How does a binder grip a patch of exposed leucine, methionine and glycine when charged and polar side chains surround it? Covering the nonpolar surface is favorable, but any polar group buried along the way needs a partner to replace its water. This is the problem that a nucleotidyltransferase from unclassified Desulfobacteraceae poses for our nanobody.

The target sequence is: MKRFLQKNREKILQLAYKHGASDVRVFDNPNPDHQNQIGFLVNLDQGRTLLDQGGLLMDLQELLNCEVYVFTEKGLKDDYRKRILKQAVVL

The starting nanobody is: QVQLVESGGALVQPGGSLRLSCAASGFTDTPVLSRWYRQAPGKEREWVAGMLAEGGRTSYEDSVKGRFTISRDDARNTVYLQMNSLKPEDTAVYYCNVWDPDDYWGQGTQVTVSS

Modelled complex:
């Protein structure tokens, strides 16, 4: 997982930039009921919308050919915020 | 309350076609991202296709490109997956997913491609 993401690091960061996303962090298995999922935690620039977040999600699923989720800190729910922030690693 | 109901799964011969439907309720606007996933027995769930609400942008997993088409009927708030040239390896339970920004999942519809 980590080596796979590092090999694609520049492409991932370019896609994030395209959608106005920064401070990219990664974590595994955002949904505990399913495996082999990649979570991305990003900061979206002011003026960016859910369409930018969804567009980034689609671009990353296409690039990585696996199930991907994209979160913002503002969008993290209280019940999983602590777990995600503890696990997430700067890309 | 958001609900997603898939339909259209069936037994079909190789080379055949099916259209899956995903009726969404409980949304006031078109969901931001609509997706199809599938899961074959003993395998992990895999993404199949996705569609953004604006711009009509679609994207597909490599093995289904040119054979499957995702589309949407906004008036009925329904997402479709047209599956052509079906192969035995397409056999799976197909799940509808909506992201906005919470994930919502349907219960799945079985597609079986067999002689």
């Amino acid at each position: 997982m980590k080596r796979f993401l590092q090999k694609n690091r520049e492409k991932i960061l370019q896609l994030a930039y395209k959608h106005g996303a920064s401070d990219v962090r990664v974590f595994d298995n955002p949904n505990p009921d399913h495996q082999n999922q990649i979570g991305f935690l990003v900061n979206l620039d002011q003026g960016r919308t859910l369409l930018d977040q969804g567009g980034l999600l689609m671009d990353l699923q296409e690039l990585l050919n696996c199930e991907v989720y994209v979160f913002t800190e503002k969008g993290l729910k209280d019940d999983y915020r602590k777990r995600i922030l503890k696990q997430a690693v700067v890309l | 309350q958001v609900q997603l109901v898939e339909s259209g799964g069936a037994l079909v011969q190789p080379g055949g076609s099916l259209r899956l439907s995903c009726a969404a309720s409980g949304f006031t606007d078109t969901p931001v991202l609509s997706r199809w996933y599938r899961q074959a027995p003993g395998k992990e769930r895999e993404w199949v296709a996705g569609m953004l609400a604006e711009g009509g942008r679609t994207s597909y997993e490599d093995s289904v490109k040119g054979r499957f088409t995702i589309s949407r009927d906004d008036a009925r708030n329904t997402v479709y997956l047209q599956m052509n040239s079906l192969k035995p390896e397409d056999t799976a339970v197909y799940y509808c997913n909506v992201w906005d920004p919470d994930d919502y999942w349907g219960q799945g519809t079985q597609v079986t491609v067999s002689s």

Every structure and every effect on binding here is computed rather than measured. Residues are numbered sequentially along each chain, not by an antibody scheme. Each variant is compared with the parent sequence, meaning the best design so far.

How does the variant with Leu33 to Gln, in CDR1, compare with the parent sequence in affinity? It is predicted to fall short. Leucine rests against the target's Leu57 and Met58. Glutamine keeps Met58 and hydrogen-bonds to the backbone of target Gly54, but gives up Leu57. The new bond apparently does not repay the lost nonpolar contact.

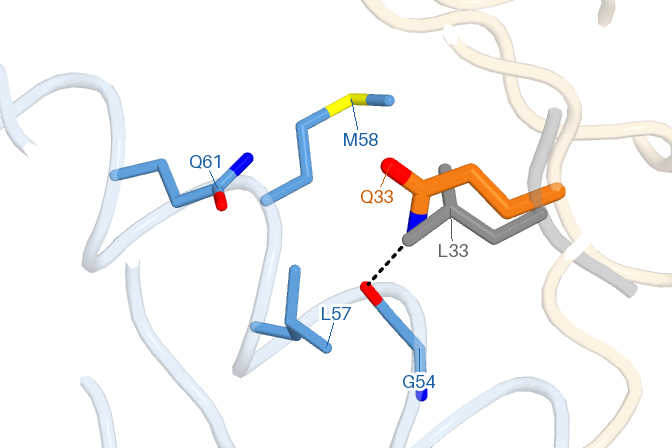
Leu33 to Gln beside target Gly54, Leu57, Met58 and Gln61, with the old side chain gray, the new one orange and target residues blue. Throughout, dashed lines are the polar contacts of just the one model drawn; only those that persist from model to model count as bonds in the text.

Is binding lower or higher after Pro101 to Ala, in CDR3? Neither; the prediction is essentially the same. Both residues contact target Leu50, so the proline ring seems dispensable, although binder Asp103 loses its hydrogen bond to target Tyr69. The parent sequence stands.

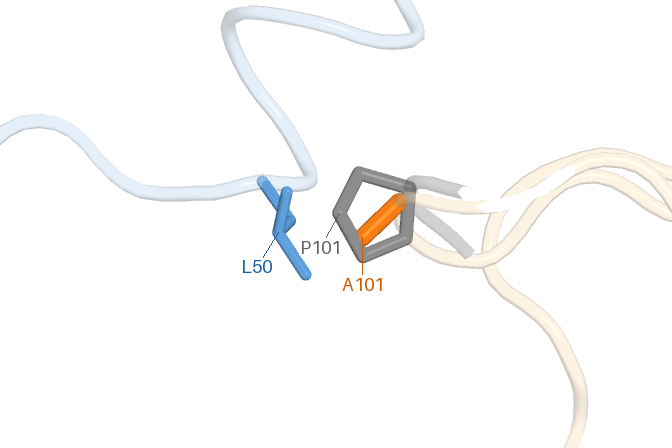
Pro101 to Ala beside target Leu50.

Does Gly50 to Ala, in CDR2, hurt or help? Neither, as modelled. The added methyl group turns a glancing contact with target Met58 into a fuller one, but brings no clear benefit and is not kept.

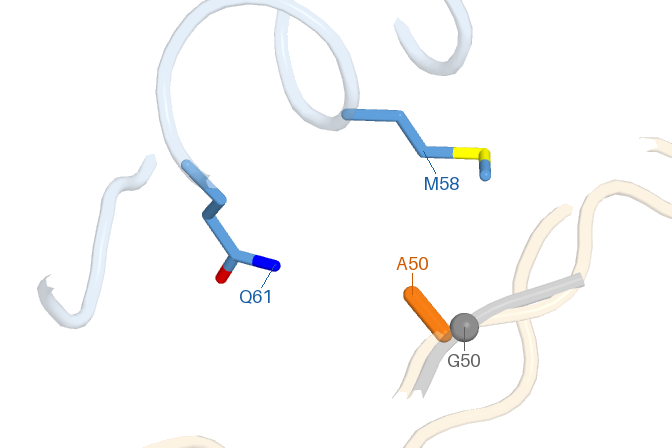
Gly50 to Ala with target Met58 and Gln61.

How does a variant with both Ser59 to Arg, in CDR2, and Pro101 to Gly, in CDR3, compare? It is predicted to outperform the parent sequence. Serine contacts only target Met58, whereas arginine also forms salt bridges with the target's Asp59 and Glu62, despite approaching its positive Lys18. Glycine only grazes target Leu50. Meanwhile, binder Arg57 lets go of target Met58 and Glu62, and binder Asp103 loses its hydrogen bond to target Tyr69. The new salt bridges are a plausible explanation, but neither mutation is tested alone. Both are carried forward.

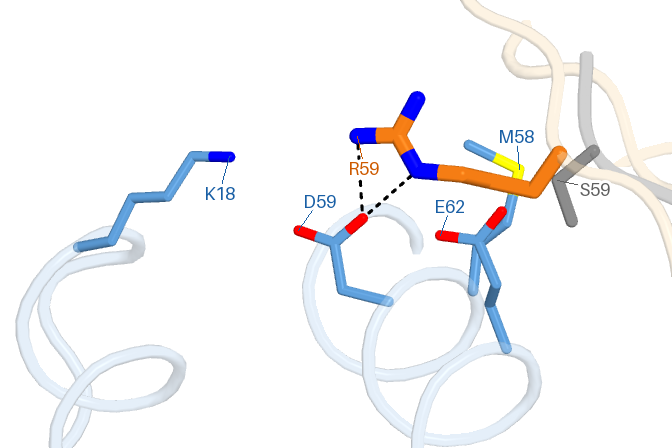
Ser59 to Arg among target Lys18, Met58, Asp59 and Glu62.

Is binding lower or higher after Leu52 to Lys, in CDR2? Much lower, by prediction. Leucine covers the target's Gly54, Gly55 and Met58, where the glycines leave the helix surface open. The lysine variant cannot be placed reliably, but a charge would probably be costly to bury there. Leucine stays.

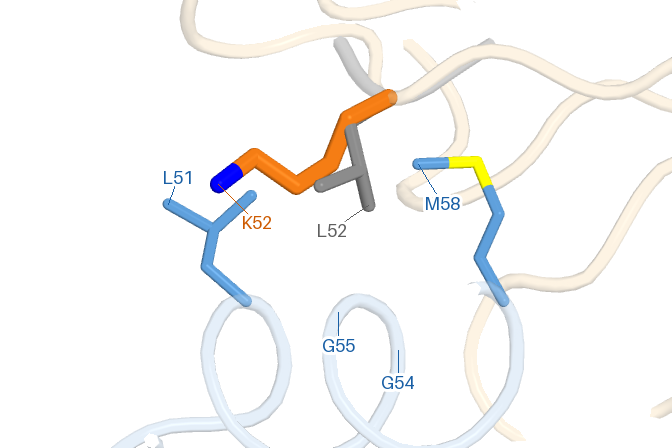
Leu52 to Lys, laid onto the parent's pose, with target Leu51, Gly54, Gly55 and Met58.

Would you say Val32 to Tyr, in CDR1, hurts or helps? It hurts predicted binding. Both side chains lie against the target's Leu50 and Leu51, so the contacts do not explain the loss. Valine stays.

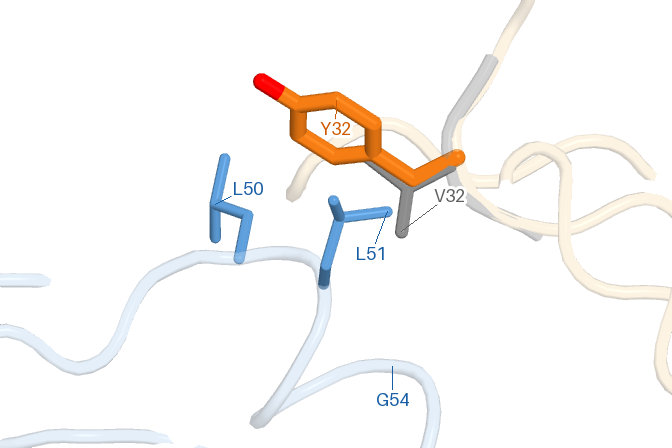
Val32 to Tyr with target Leu50, Leu51 and Gly54.

Where does Met51 to Phe, in CDR2, stand against the parent sequence? It matches it closely in computed affinity. Methionine only brushes target Met58, and phenylalanine makes no lasting contact, which suggests a peripheral position. The mutation is set aside.

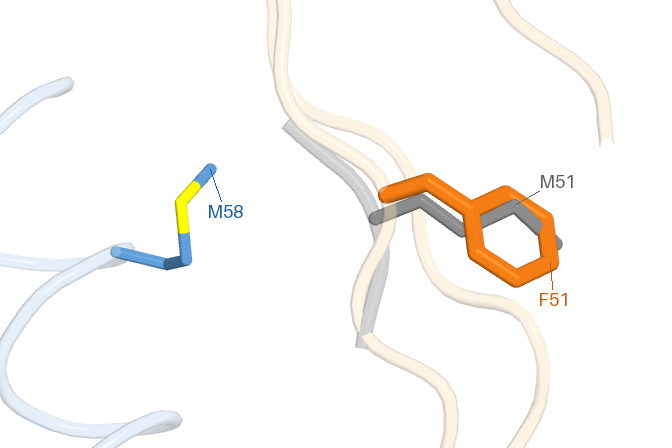
Met51 to Phe with target Met58.

Does binding fall or rise after Arg59 to Glu, in CDR2? It is predicted to fall sharply. Arginine pairs with the target's Asp59 and Glu62, and those acids would presumably repel glutamate. No dependable pose emerges to confirm this, and arginine is retained.

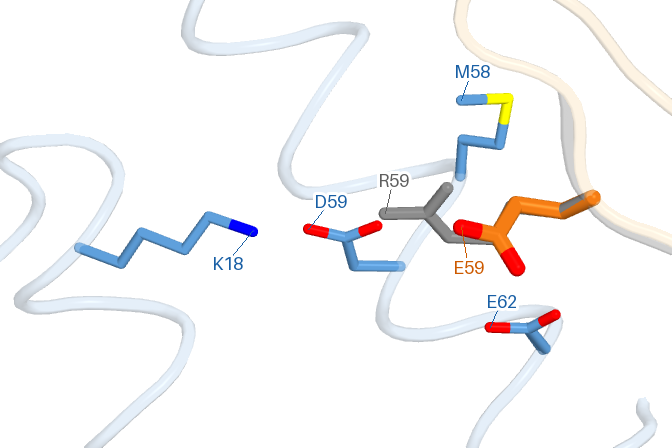
Arg59 to Glu, laid onto the parent's pose, with target Lys18, Met58, Asp59 and Glu62.

Does Asp100 to Asn, in CDR3, hurt or help? Neither, in the prediction. Each residue merely skims target Leu50, so the charge appears to matter little here. The parent sequence is unchanged.

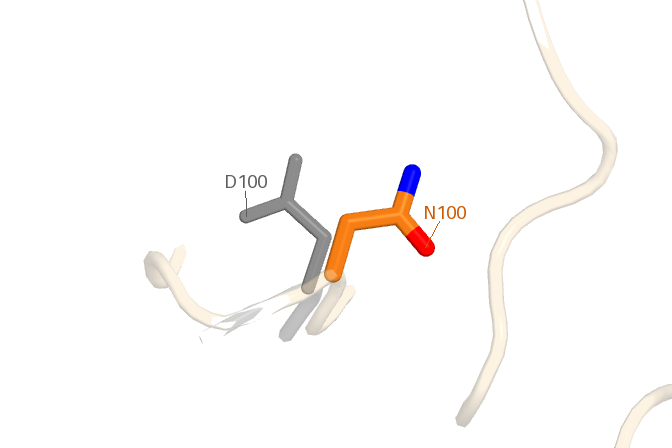
Asp100 to Asn, with no target residue close enough to be drawn.

How does Leu52 to Ile, in CDR2, compare? Its expected affinity is close to the parent's. Isoleucine keeps target Met58 and trades the target's Gly54 and Gly55 for its Leu51, while binder Leu33 picks up the Gly54 contact. Set beside lysine, this suggests that nonpolar character matters more than exact branching. We keep leucine.

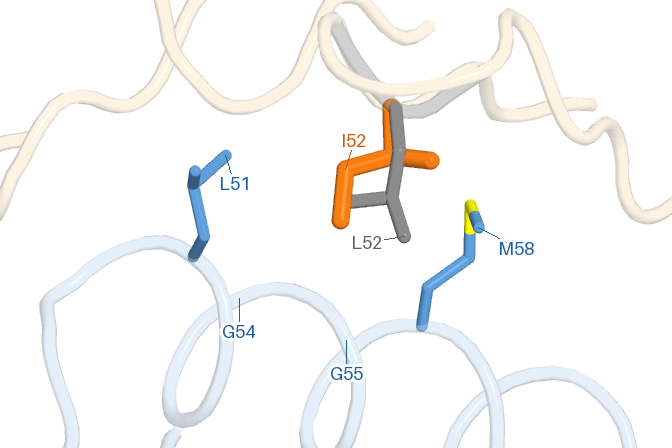
Leu52 to Ile with target Leu51, Gly54, Gly55 and Met58.

Is binding lower or higher after Asp103 to Ser, in CDR3? It is computed to be about the same. Aspartate has only a faint contact with target Tyr69 in this parent, and serine has no steady partner. Binder Leu33 also loses target Leu57, and binder Arg45 its salt bridge to target Glu67, without evident cost. Serine is not adopted.

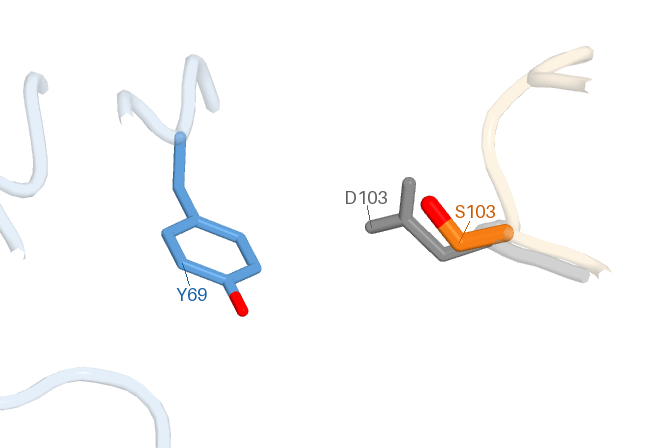
Asp103 to Ser with target Tyr69.

Does Arg35 to Val, in CDR1, hurt or help? It helps predicted binding and enters the parent sequence. Arginine hydrogen-bonds to target Gln61, which valine scarcely reaches. However, the binder's framework Trp47 now bonds to that glutamine, and its Glu44 contacts and hydrogen-bonds to target Asn36. Salt bridges from binder Arg45 to target Glu67 and from binder Lys65 to target Glu62 are lost. A compact nonpolar residue may let the framework settle more favorably.

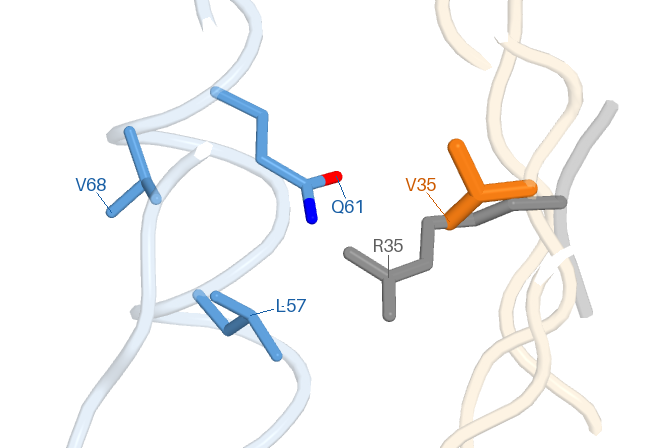
Arg35 to Val with target Leu57, Gln61 and Val68.

How does Asp103 to Glu, in CDR3, measure up to this new parent? It is predicted to fall far short. Aspartate now rests against target Tyr69, whereas glutamate hardly meets it, and binder Glu44 loses its hold on target Asn36. A charge held farther out may fit poorly here, though the contacts hardly account for so large a loss. The mutation is dropped.

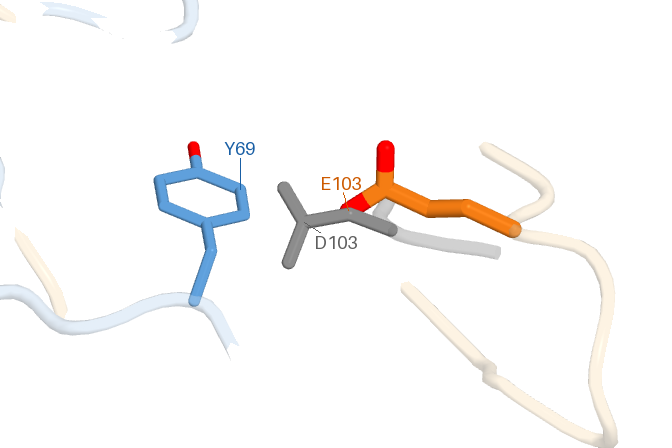
Asp103 to Glu with target Tyr69.

Is binding lower or higher after Arg59 to Lys, in CDR2? Far lower, as modelled. Arginine lies against target Met58 and pairs with target Glu62. Lysine does neither and only brushes target Leu51, suggesting a shifted pose. Positive charge alone seems insufficient, and arginine's flat, broadly hydrogen-bonding tip may matter. Arginine remains.

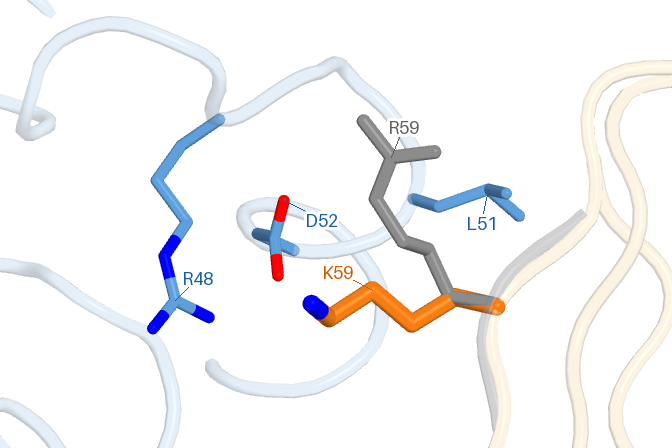
Arg59 to Lys, with the old binder laid onto the new pose, near target Arg48, Leu51 and Asp52.

Does Val32 to Leu, in CDR1, hurt or help? It is predicted to hurt greatly and is discarded. Valine's contacts with target Leu50 and Leu51 vanish, and leucine finds no stable replacement. Since tyrosine also loses, the position may prefer a small, beta-branched residue, though size alone cannot explain why leucine fares so badly.

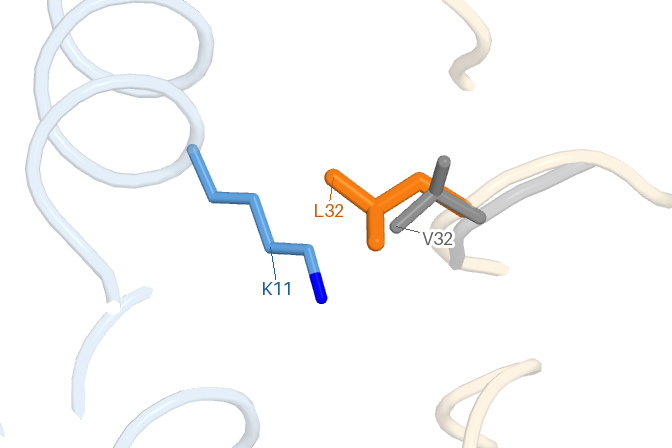
Val32 to Leu, with the old binder laid onto the new pose, near target Lys11.

How does Val35 to Asn, in CDR1, compare with the parent sequence? It falls short in computed affinity. Neither residue does more than graze target Gln61. Yet the contacts that binder Glu44 and Trp47 gained with valine disappear, while the salt bridges of binder Arg45 and Lys65 return. Merely being shorter than arginine seems not to be enough, and valine stays.

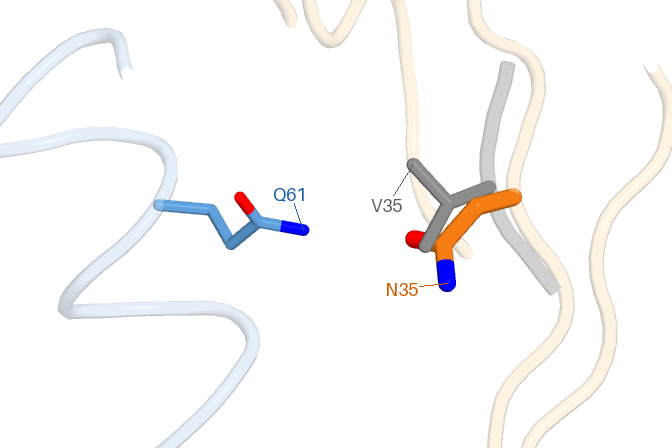
Val35 to Asn with target Gln61.

Is binding lower or higher after Asp103 to Met, in CDR3? Higher, by prediction, and the mutation is kept. Methionine preserves the contact with target Tyr69 and also reaches target Leu57. Binder Tyr37 now presses against the target's Gln61 and Cys66, hydrogen-bonding to the latter's backbone. With serine neutral in an earlier parent and glutamate very harmful, the likely advantage is reach combined with nonpolar character.

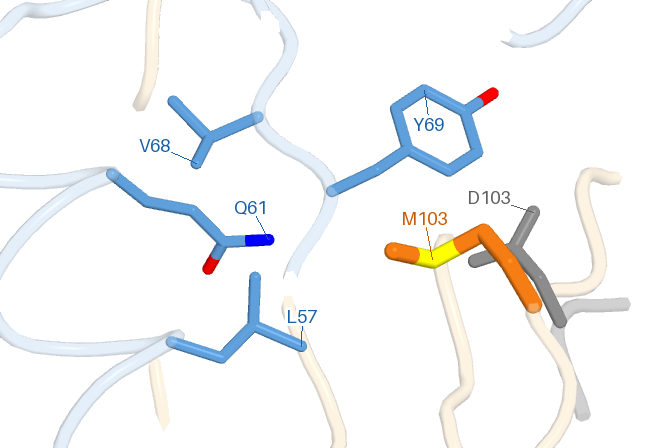
Asp103 to Met with target Leu57, Gln61, Val68 and Tyr69.

The best design overall carries Arg35 to Val, Ser59 to Arg, Pro101 to Gly and Asp103 to Met. It is predicted to bind far better than the start, and its interface is modelled with confidence.

Its sequence is: QVQLVESGGALVQPGGSLRLSCAASGFTDTPVLSVWYRQAPGKEREWVAGMLAEGGRTRYEDSVKGRFTISRDDARNTVYLQMNSLKPEDTAVYYCNVWDGDMYWGQGTQVTVSS

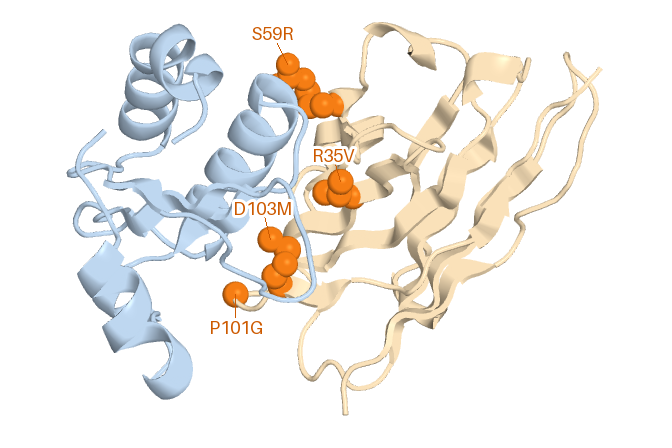
The whole final complex, with the target pale blue, the binder pale orange and side chains that differ from the start as orange spheres.

What, then, does this target want? The predictions favor nonpolar cover for its helix from Leu50 to Met58, supplied by the binder's Val32, Leu33, Trp99 and leucine or isoleucine at 52. Methionine at binder position 103 extends that cover to target Tyr69. At the polar rim, they favor arginine at binder position 59, facing target Asp59 and Glu62. They also favor valine at binder position 35, with the binder's Tyr37, Trp47 and Asn97 hydrogen-bonding to target Gln61 and its Glu44 to target Asn36.

Binder positions 50, 51, 100 and 101 appear tolerant of the mutations tried. What the predictions advise against in the binder is a larger residue at 32, a polar amide at 33 or 35, lysine at 52, glutamate at 103, and replacing Arg59 with an acid or even with lysine.